Side-chain changes in an antibody against a NifU domain protein

A leucine ends the target chain, just beyond an aromatic-rich helix and near a patch of acidic residues. Together they form the site for an antibody Fv on the NIF system FeS cluster assembly NifU N-terminal domain-containing protein.

Target sequence: MGEYTDKAKDHFMNPRNVGKVDDPDGMADVSSMACGDALKLTFRVDEHERIIDAKCEVAGCVSSIASASALTEIIKGLTIEEAMNITDRHIADYLGGLPPGKTHASAMSQEALEKAIEWYKKAFSL

Starting design: VH: EVQLVQSGAEVKKPGSSVKVSCKASGYTFTRYAMHWVRQAPGQGLEWIGEIELRRNKIKYNQKFKDRATLTVDKSTSTAYMELSSLRSEDTAVYYCARHSHTTPEEDTVVWGQGTLVTVSS VL: DIQMTQSPSSVSASVGDRVTITCKASQSIGDWLAWYQQKPGKSPKLLIYKVGNLQSGVPSRFSDSGSGTDFTLTISSLQPEDFATYFCQQDNSYPITFGGGTKVEIK

Computed backbone of the complex, before any changes:
């Protein structure tokens, strides 16, 4: 815990947007077999494809919990098109950085976002 | 299990209209866009448009925008495609189709059985 | 509109043959390309979604590749039930457009 920024500690201790969005527009369930971490992301959009609600359920370490919390805060208010541009670095930078060896947490959160957006787009595909 | 059941074949005169129905079962109707696609005899597939109810969005292929009307009846889980000012080149099988999934790993596309519309004098 | 040019228009092949069908988009569609199979008198059946995503129940002899504008569908060992017409389809951009189809005939 000593290597984490104050913002990362805050997001671990007081995670934002914990839970599940009912009847979501986007959904992803990602896990790391190496770390045993798991992340479930759900979100809802409005008529303009703007993310108006986003929630995560996380089982994992400090960095995984903090990264998932950060992700939900970053993407609320973004359109799907804007959210497609969110990288693992954006998530880590939002927290003021992550300790060496913990950058996989922001990558896992970005993967969940990417998959949830793909799930959303499938509703309009053939 | 998701099913799309379409209305029966129709024979129409040029200049008239046709309204094809597509009744959906086994899924949450409002979440998924319903697509309409046609296939002239011996020809490829042509996308007419889609209707999505959750966001109240309809998109038309520009080719059909002035003649096609997509609607839904949520109470009966039925989508409709109406094509007006019919011509002989509108003779085709008309399909409804939608993507269907319950989890990120389980998806498919469900197609209706097709509705033959014949436009002849 | 993105035009999808599919070739060949038909192919005659024997059971066990490798069949390759190509599809070219008039502009980049990334990997938002699907392949459909259609048998006479039947609705289209989705084989592969968003390049590389083989649908449940579709035999592993079906595969695809490509990104951008050039795509292929491969049937590694043709079976009698593979007699059908195959279509590519893009949904990267509206309107959704399809290739003209490739009829695969078993000798």
């Amino acid at each position: 815990m000593g290597e984490y920024t104050d913002k990362a500690k805050d997001h671990f201790m007081n995670p934002r947007n914990v839970g599940k969005v009912d009847d979501p527009d986007g959904m992803a369930d990602v896990s790391s077999m190496a770390c045993g971490d798991a992340l479930k992301l759900t979100f809802r959009v409005d008529e303009h494809e703007r993310i108006i609600d986003a929630k995560c359920e996380v089982a994992g370490c400090v960095s995984s919990i903090a990264s998932a919390s950060a992700l939900t805060e970053i993407i609320k208010g973004l359109t799907i098109e804007e959210a497609m541009n969110i990288t693992d670095r954006h998530i880590a930078d939002y927290l003021g950085g992550l300790p060496p060896g913990k950058t996989h947490a922001s990558a896992m959160s970005q993967e969940a976002l990417e998959k949830a957006i793909e799930w959303y787009k499938k509703a309009f595909s053939l | 299990e998701v099913q799309l059941v379409q209305s029966g074949a129709e024979v129409k005169k040029p200049g008239s209209s046709v309204k094809v129905s597509c009744k959906a079962s086994g899924y949450t109707f409002t979440r998924y866009a319903m697509h309409w696609v046609r296939q002239a005899p011996g020809q490829g597939l042509e996308w007419i448009g889609e209707i999505e109810l959750r966001r109240n969005k309809i998109k038309y292929n520009q080719k059909f925008k002035d003649r096609a009307t997509l609607t839904v009846d949520k109470s009966t889980s039925t989508a409709y495609m109406e094509l007006s000012s019919l011509r002989s080149e509108d003779t085709a099988v008309y399909y409804c189709a939608r993507h269907s999934h319950t989890t990120p790993e389980e998806d498919t596309v469900v197609w209706g059985q097709g509705t033959l519309v014949t436009v002849s004098s | 509109d993105i035009q999808m040019t599919q070739s060949p228009s038909s192919v005659s092949a024997s059971v066990g043959d490798r069949v390759t069908i190509t599809c070219k988009a008039s502009q980049s569609i990334g990997d938002w390309l699907a392949w459909y199979q259609q048998k006479p008198g039947k609705s289209p059946k989705l084989l592969i979604y968003k390049v590389g995503n083989l649908q449940s129940g579709v035999p592993s002899r079906f595969s695809d590749s490509g990104s951008g504008t050039d795509f292929t569908l491969t049937i590694s060992s043709l079976q009698p039930e593979d007699f059908a017409t195959y279509f590519c389809q893009q949904d990267n951009s509206y309107p959704i457009t399809f290739g003209g189809g490739t009829k695969v005939e078993i000798k």

All structures and outcomes were computed rather than measured, with binding differences reflecting how a structure prediction model rated each variant's interface. Numbering is sequential along each chain, and each trial was made from and compared with the best design so far, called the template.

The first trial changed heavy-chain Y to I at position 32, in CDR-H1, and predicted affinity increased. Both side chains rested against target A123, while heavy-chain H101 lost its packing with target K122, so the contacts did not explain the gain. I32 entered the template.

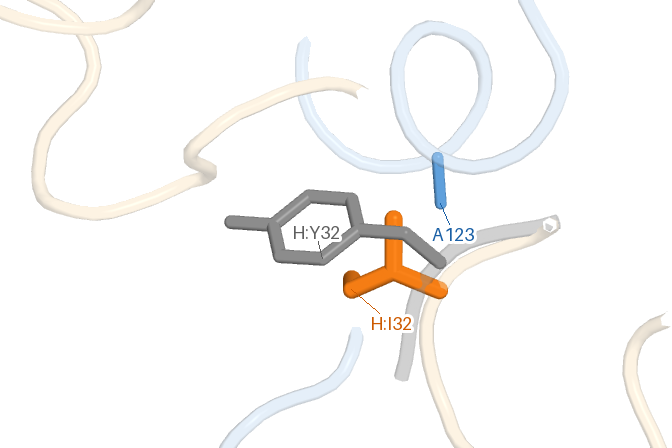
Heavy-chain Y to I at position 32 with target A123, showing the old side chain in gray, the new in orange and the target in blue. Throughout, dashed lines are the polar contacts of just the one model drawn; a bond that most other predictions lack is treated as absent in the text.

Light-chain D to T at position 91, in CDR-L3, had a negative predicted effect. Aspartate had packed against target S125 and hydrogen-bonded to it and to the backbone of target L126. Threonine only grazed L126, suggesting that its branched side chain could not reach the tail's polar groups.

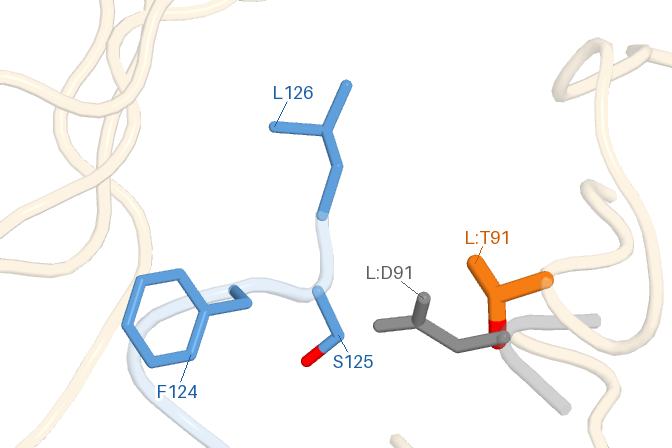
Light-chain D to T at position 91, with target F124, S125 and L126.

With heavy-chain A to F at position 33, in CDR-H1, the design ranked lower. Alanine had lain against target F124, its backbone hydrogen-bonded to that of target A123. The variant could not be placed reliably, perhaps because such a close approach left no room for a ring.

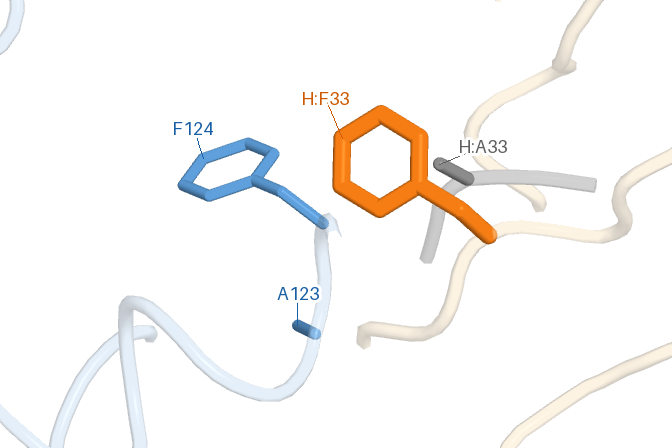
Heavy-chain A to F at position 33, with target A123 and F124.

Light-chain Y to F at position 49, in the framework, left predicted affinity about the same. Phenylalanine still lay against target K122 and replaced the hydrogen bond to target S125 with packing. The hydroxyl appeared dispensable, but the template kept tyrosine.

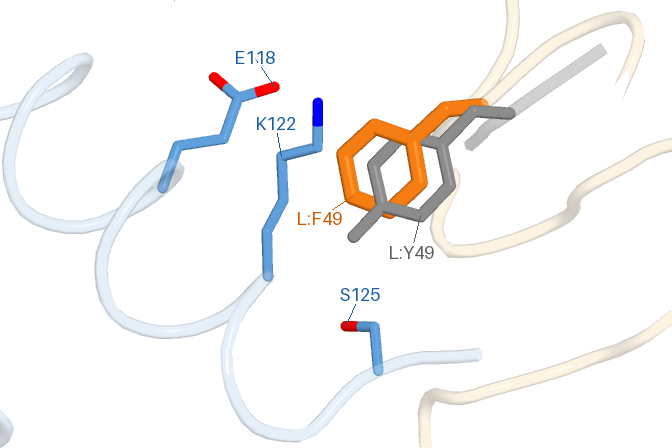
Light-chain Y to F at position 49, with target E118, K122 and S125.

Next came heavy-chain R to F at position 55, in CDR-H2, and the modelled interface improved greatly. Arginine had packed against target E47 and F124, whereas phenylalanine lay along D46 and E47. Heavy-chain contacts also shifted in CDR-H1: T30 met target D23, R31 gained packing and a backbone hydrogen bond with target D25, and I32 left target A123. Even beside acidic residues, a flat ring may have seated the loops better than a flexible positive side chain. F55 was carried forward.

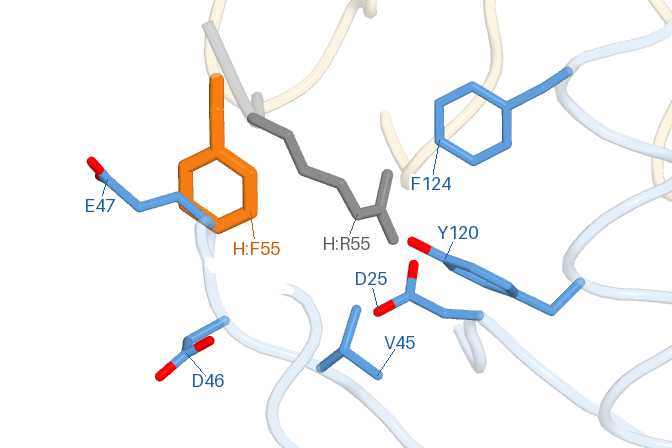
Heavy-chain R to F at position 55, with target D25, V45, D46, E47, Y120 and F124.

Light-chain Q to I at position 89, in CDR-L3, had a neutral predicted effect and was set aside. Either residue packed against target L126, and a new hydrogen bond from heavy-chain K57 to the target E47 backbone brought no evident benefit.

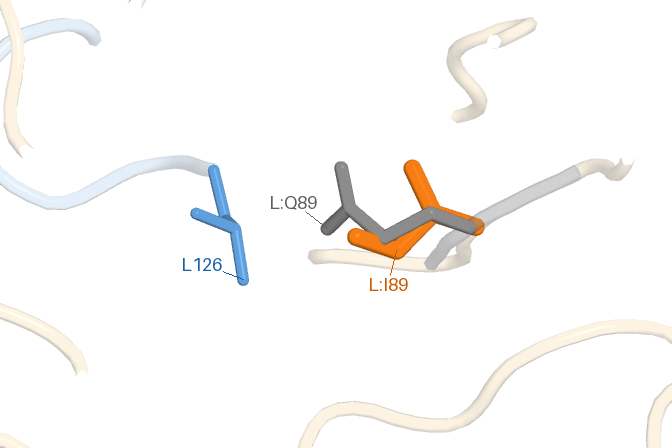
Light-chain Q to I at position 89, with target L126.

After light-chain W to D at position 32, in CDR-L1, the ranking held steady. Tryptophan's packing against target K121 disappeared, and aspartate found no lasting partner. Light-chain Y49 gained a hydrogen bond to target K122 as light-chain D91 lost its bond to target L126, possibly an even trade. The template was unchanged.

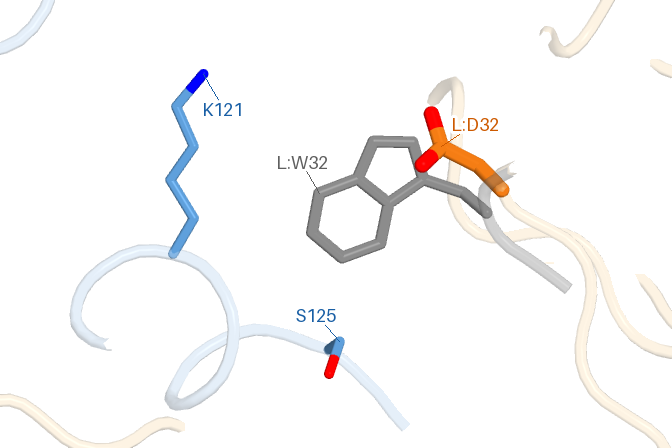
Light-chain W to D at position 32, with target K121 and S125.

Heavy-chain E to Y at position 105, in CDR-H3, made little difference to predicted affinity and was not kept. Glutamate had made no consistent contact, while tyrosine hydrogen-bonded to target D29. A bond at the rim may barely repay the cost of displacing water.

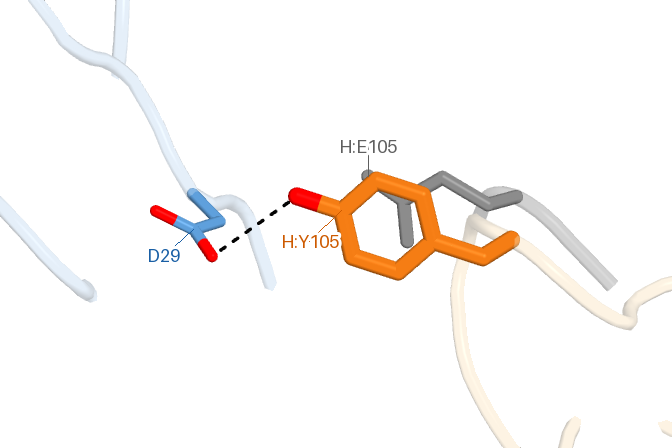
Heavy-chain E to Y at position 105, with target D29.

With light-chain Y to D at position 49, the modelled interface deteriorated. A salt bridge to target K122 replaced the ring's packing there, and among other shifts, heavy-chain R54 stopped packing against target R44. Since phenylalanine had been tolerated, an aromatic face along the lysine seemed more useful than an opposite charge.

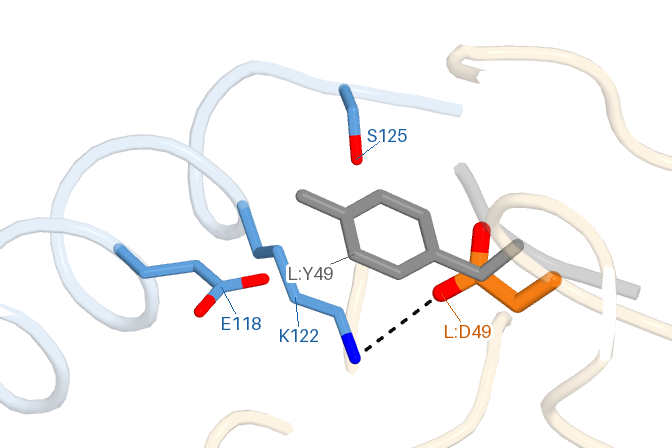
Light-chain Y to D at position 49, with target E118, K122 and S125.

Heavy-chain T to Y at position 28, in CDR-H1, decreased predicted affinity. Neither residue touched the target consistently, but heavy-chain R31 lost its packing against target D25 and V45. The larger side chain may have acted indirectly by disturbing the loop.

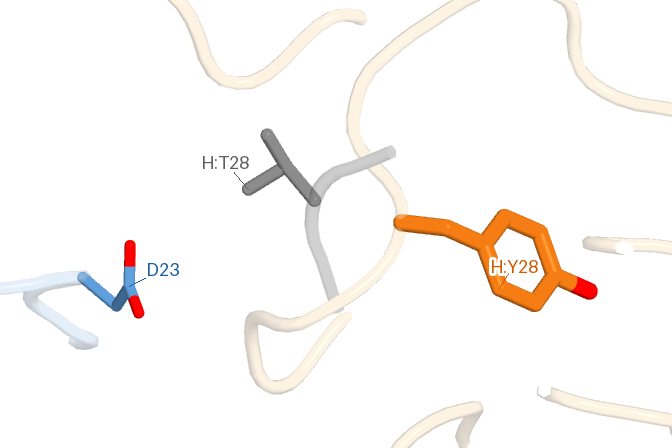
Heavy-chain T to Y at position 28, with target D23.

One trial paired heavy-chain T to N at position 30 with heavy-chain H to M at position 35, both in CDR-H1, and ranked far lower. Threonine had packed against target D23, which asparagine merely brushed. Methionine retained contact with target L126 but lacked histidine's hydrogen bonds to the backbone of target F124 and S125. Losing those bonds was a plausible cause, although neither change was tested alone.

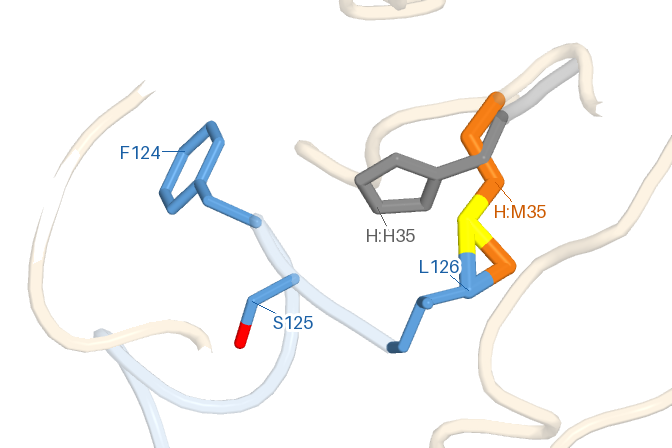
Heavy-chain H to M at position 35, with target F124, S125 and L126.

For heavy-chain F to D at position 29 together with heavy-chain E to Y at position 105, the predicted effect was strongly negative. Y105 again reached target D29 and had been neutral alone, which pointed to position 29. There, phenylalanine had only skimmed target R44, and aspartate held no contact. Heavy-chain T30 lost target D23, and heavy-chain R31 moved from target D25 toward D23 and P24. The ring had probably supported CDR-H1 from within, a role ill suited to a charge.

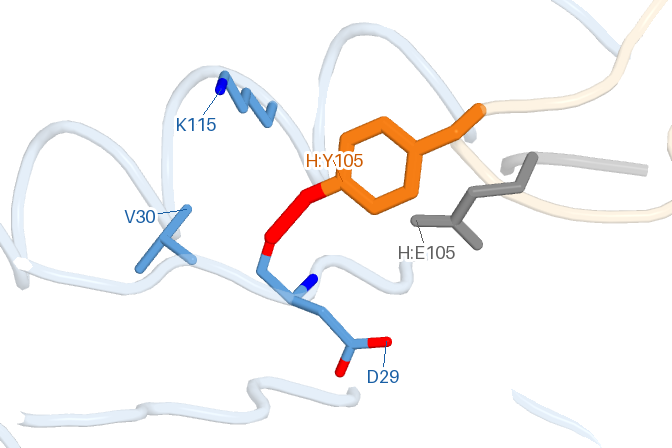
Heavy-chain E to Y at position 105, with target D29, V30 and K115.

Combining heavy-chain R to G at position 54, in CDR-H2, with light-chain Y to Q at position 49 decreased predicted affinity. Despite lying near the like-charged target R44, arginine had formed a salt bridge with target D25 and a hydrogen bond to the target V45 backbone. Glycine kept neither. The antibody adopted a different pose, with glutamine against target A34 and C35 instead of K122, and the loss could not be assigned to either change.

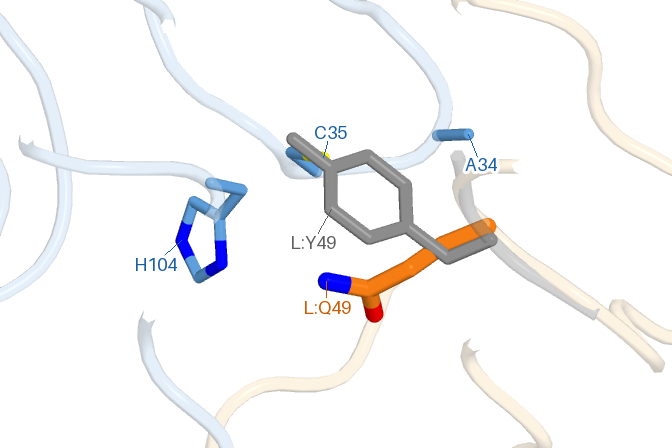
Light-chain Y to Q at position 49, with target A34, C35 and H104 and the old binder laid onto the new pose.

Heavy-chain F to Y at position 29 ranked about level with the template and was not adopted. The faint contact with target R44 vanished at no apparent cost, consistent with an aromatic ring here serving mainly to shape the loop.

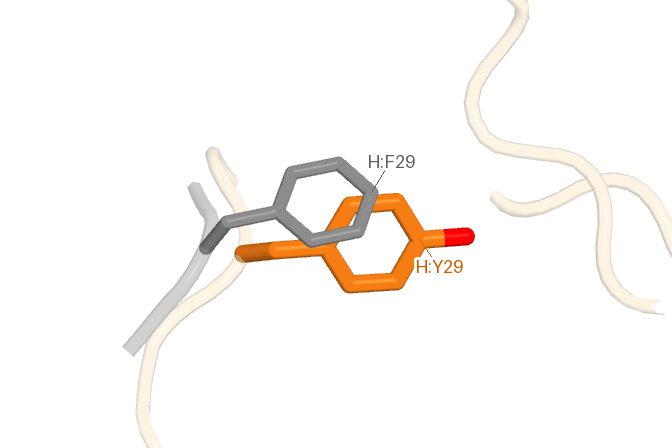
Heavy-chain F to Y at position 29, with no target residue near enough to draw.

Heavy-chain H to K at position 101, in CDR-H3, combined with light-chain Q to I at position 89, increased predicted affinity. Lysine preserved histidine's packing against target W119 and A123 and also reached target D25, hydrogen-bonding to its backbone. Isoleucine, like glutamine, touched target L126, while light-chain Y36 lost its hydrogen bond to that residue. Because I89 alone had been neutral, the longer, positive lysine was the likelier source of the gain, though the two may have cooperated. Both were kept.

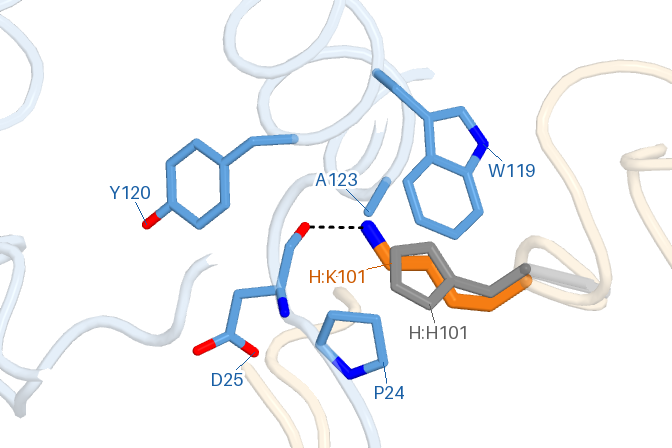
Heavy-chain H to K at position 101, with target P24, D25, W119, Y120 and A123.

The best design overall carried heavy-chain I32, F55 and K101 and light-chain I89. It ranked far higher than the start, with a confidently predicted interface.

Final design: VH: EVQLVQSGAEVKKPGSSVKVSCKASGYTFTRIAMHWVRQAPGQGLEWIGEIELRFNKIKYNQKFKDRATLTVDKSTSTAYMELSSLRSEDTAVYYCARHSKTTPEEDTVVWGQGTLVTVSS VL: DIQMTQSPSSVSASVGDRVTITCKASQSIGDWLAWYQQKPGKSPKLLIYKVGNLQSGVPSRFSDSGSGTDFTLTISSLQPEDFATYFCIQDNSYPITFGGGTKVEIK

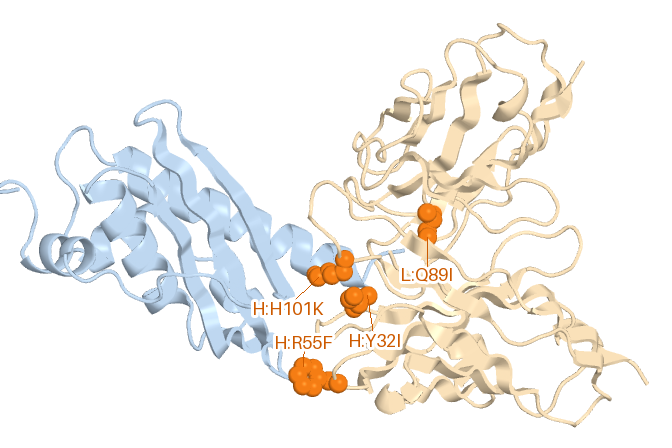
The whole final complex, with the target pale blue, the binder pale orange and side chains that differ from the start as orange spheres.

Against this target, the predictions favored holding the helix end and tail with a small residue at heavy-chain 33 and hydrogen-bonding side chains at heavy-chain H35 and H99 and light-chain D91. Hydrophobic residues, including heavy-chain V109 and W111 and light-chain I89, I96 and F98, surrounded target L126, and an aromatic ring at light-chain 49 suited target K122. Around target D25, the favored design placed long, positive side chains at heavy-chain 31, 54 and 101, yet beside target D46 and E47, phenylalanine outranked arginine at heavy-chain 55. Isoleucine was preferred at heavy-chain 32, for reasons that stayed unclear.

The predictions argued against bulky rings at heavy-chain 28 and 33, against removing the tail's hydrogen-bond partners, and against replacing the ring with aspartate at light-chain 49 or, probably, heavy-chain 29.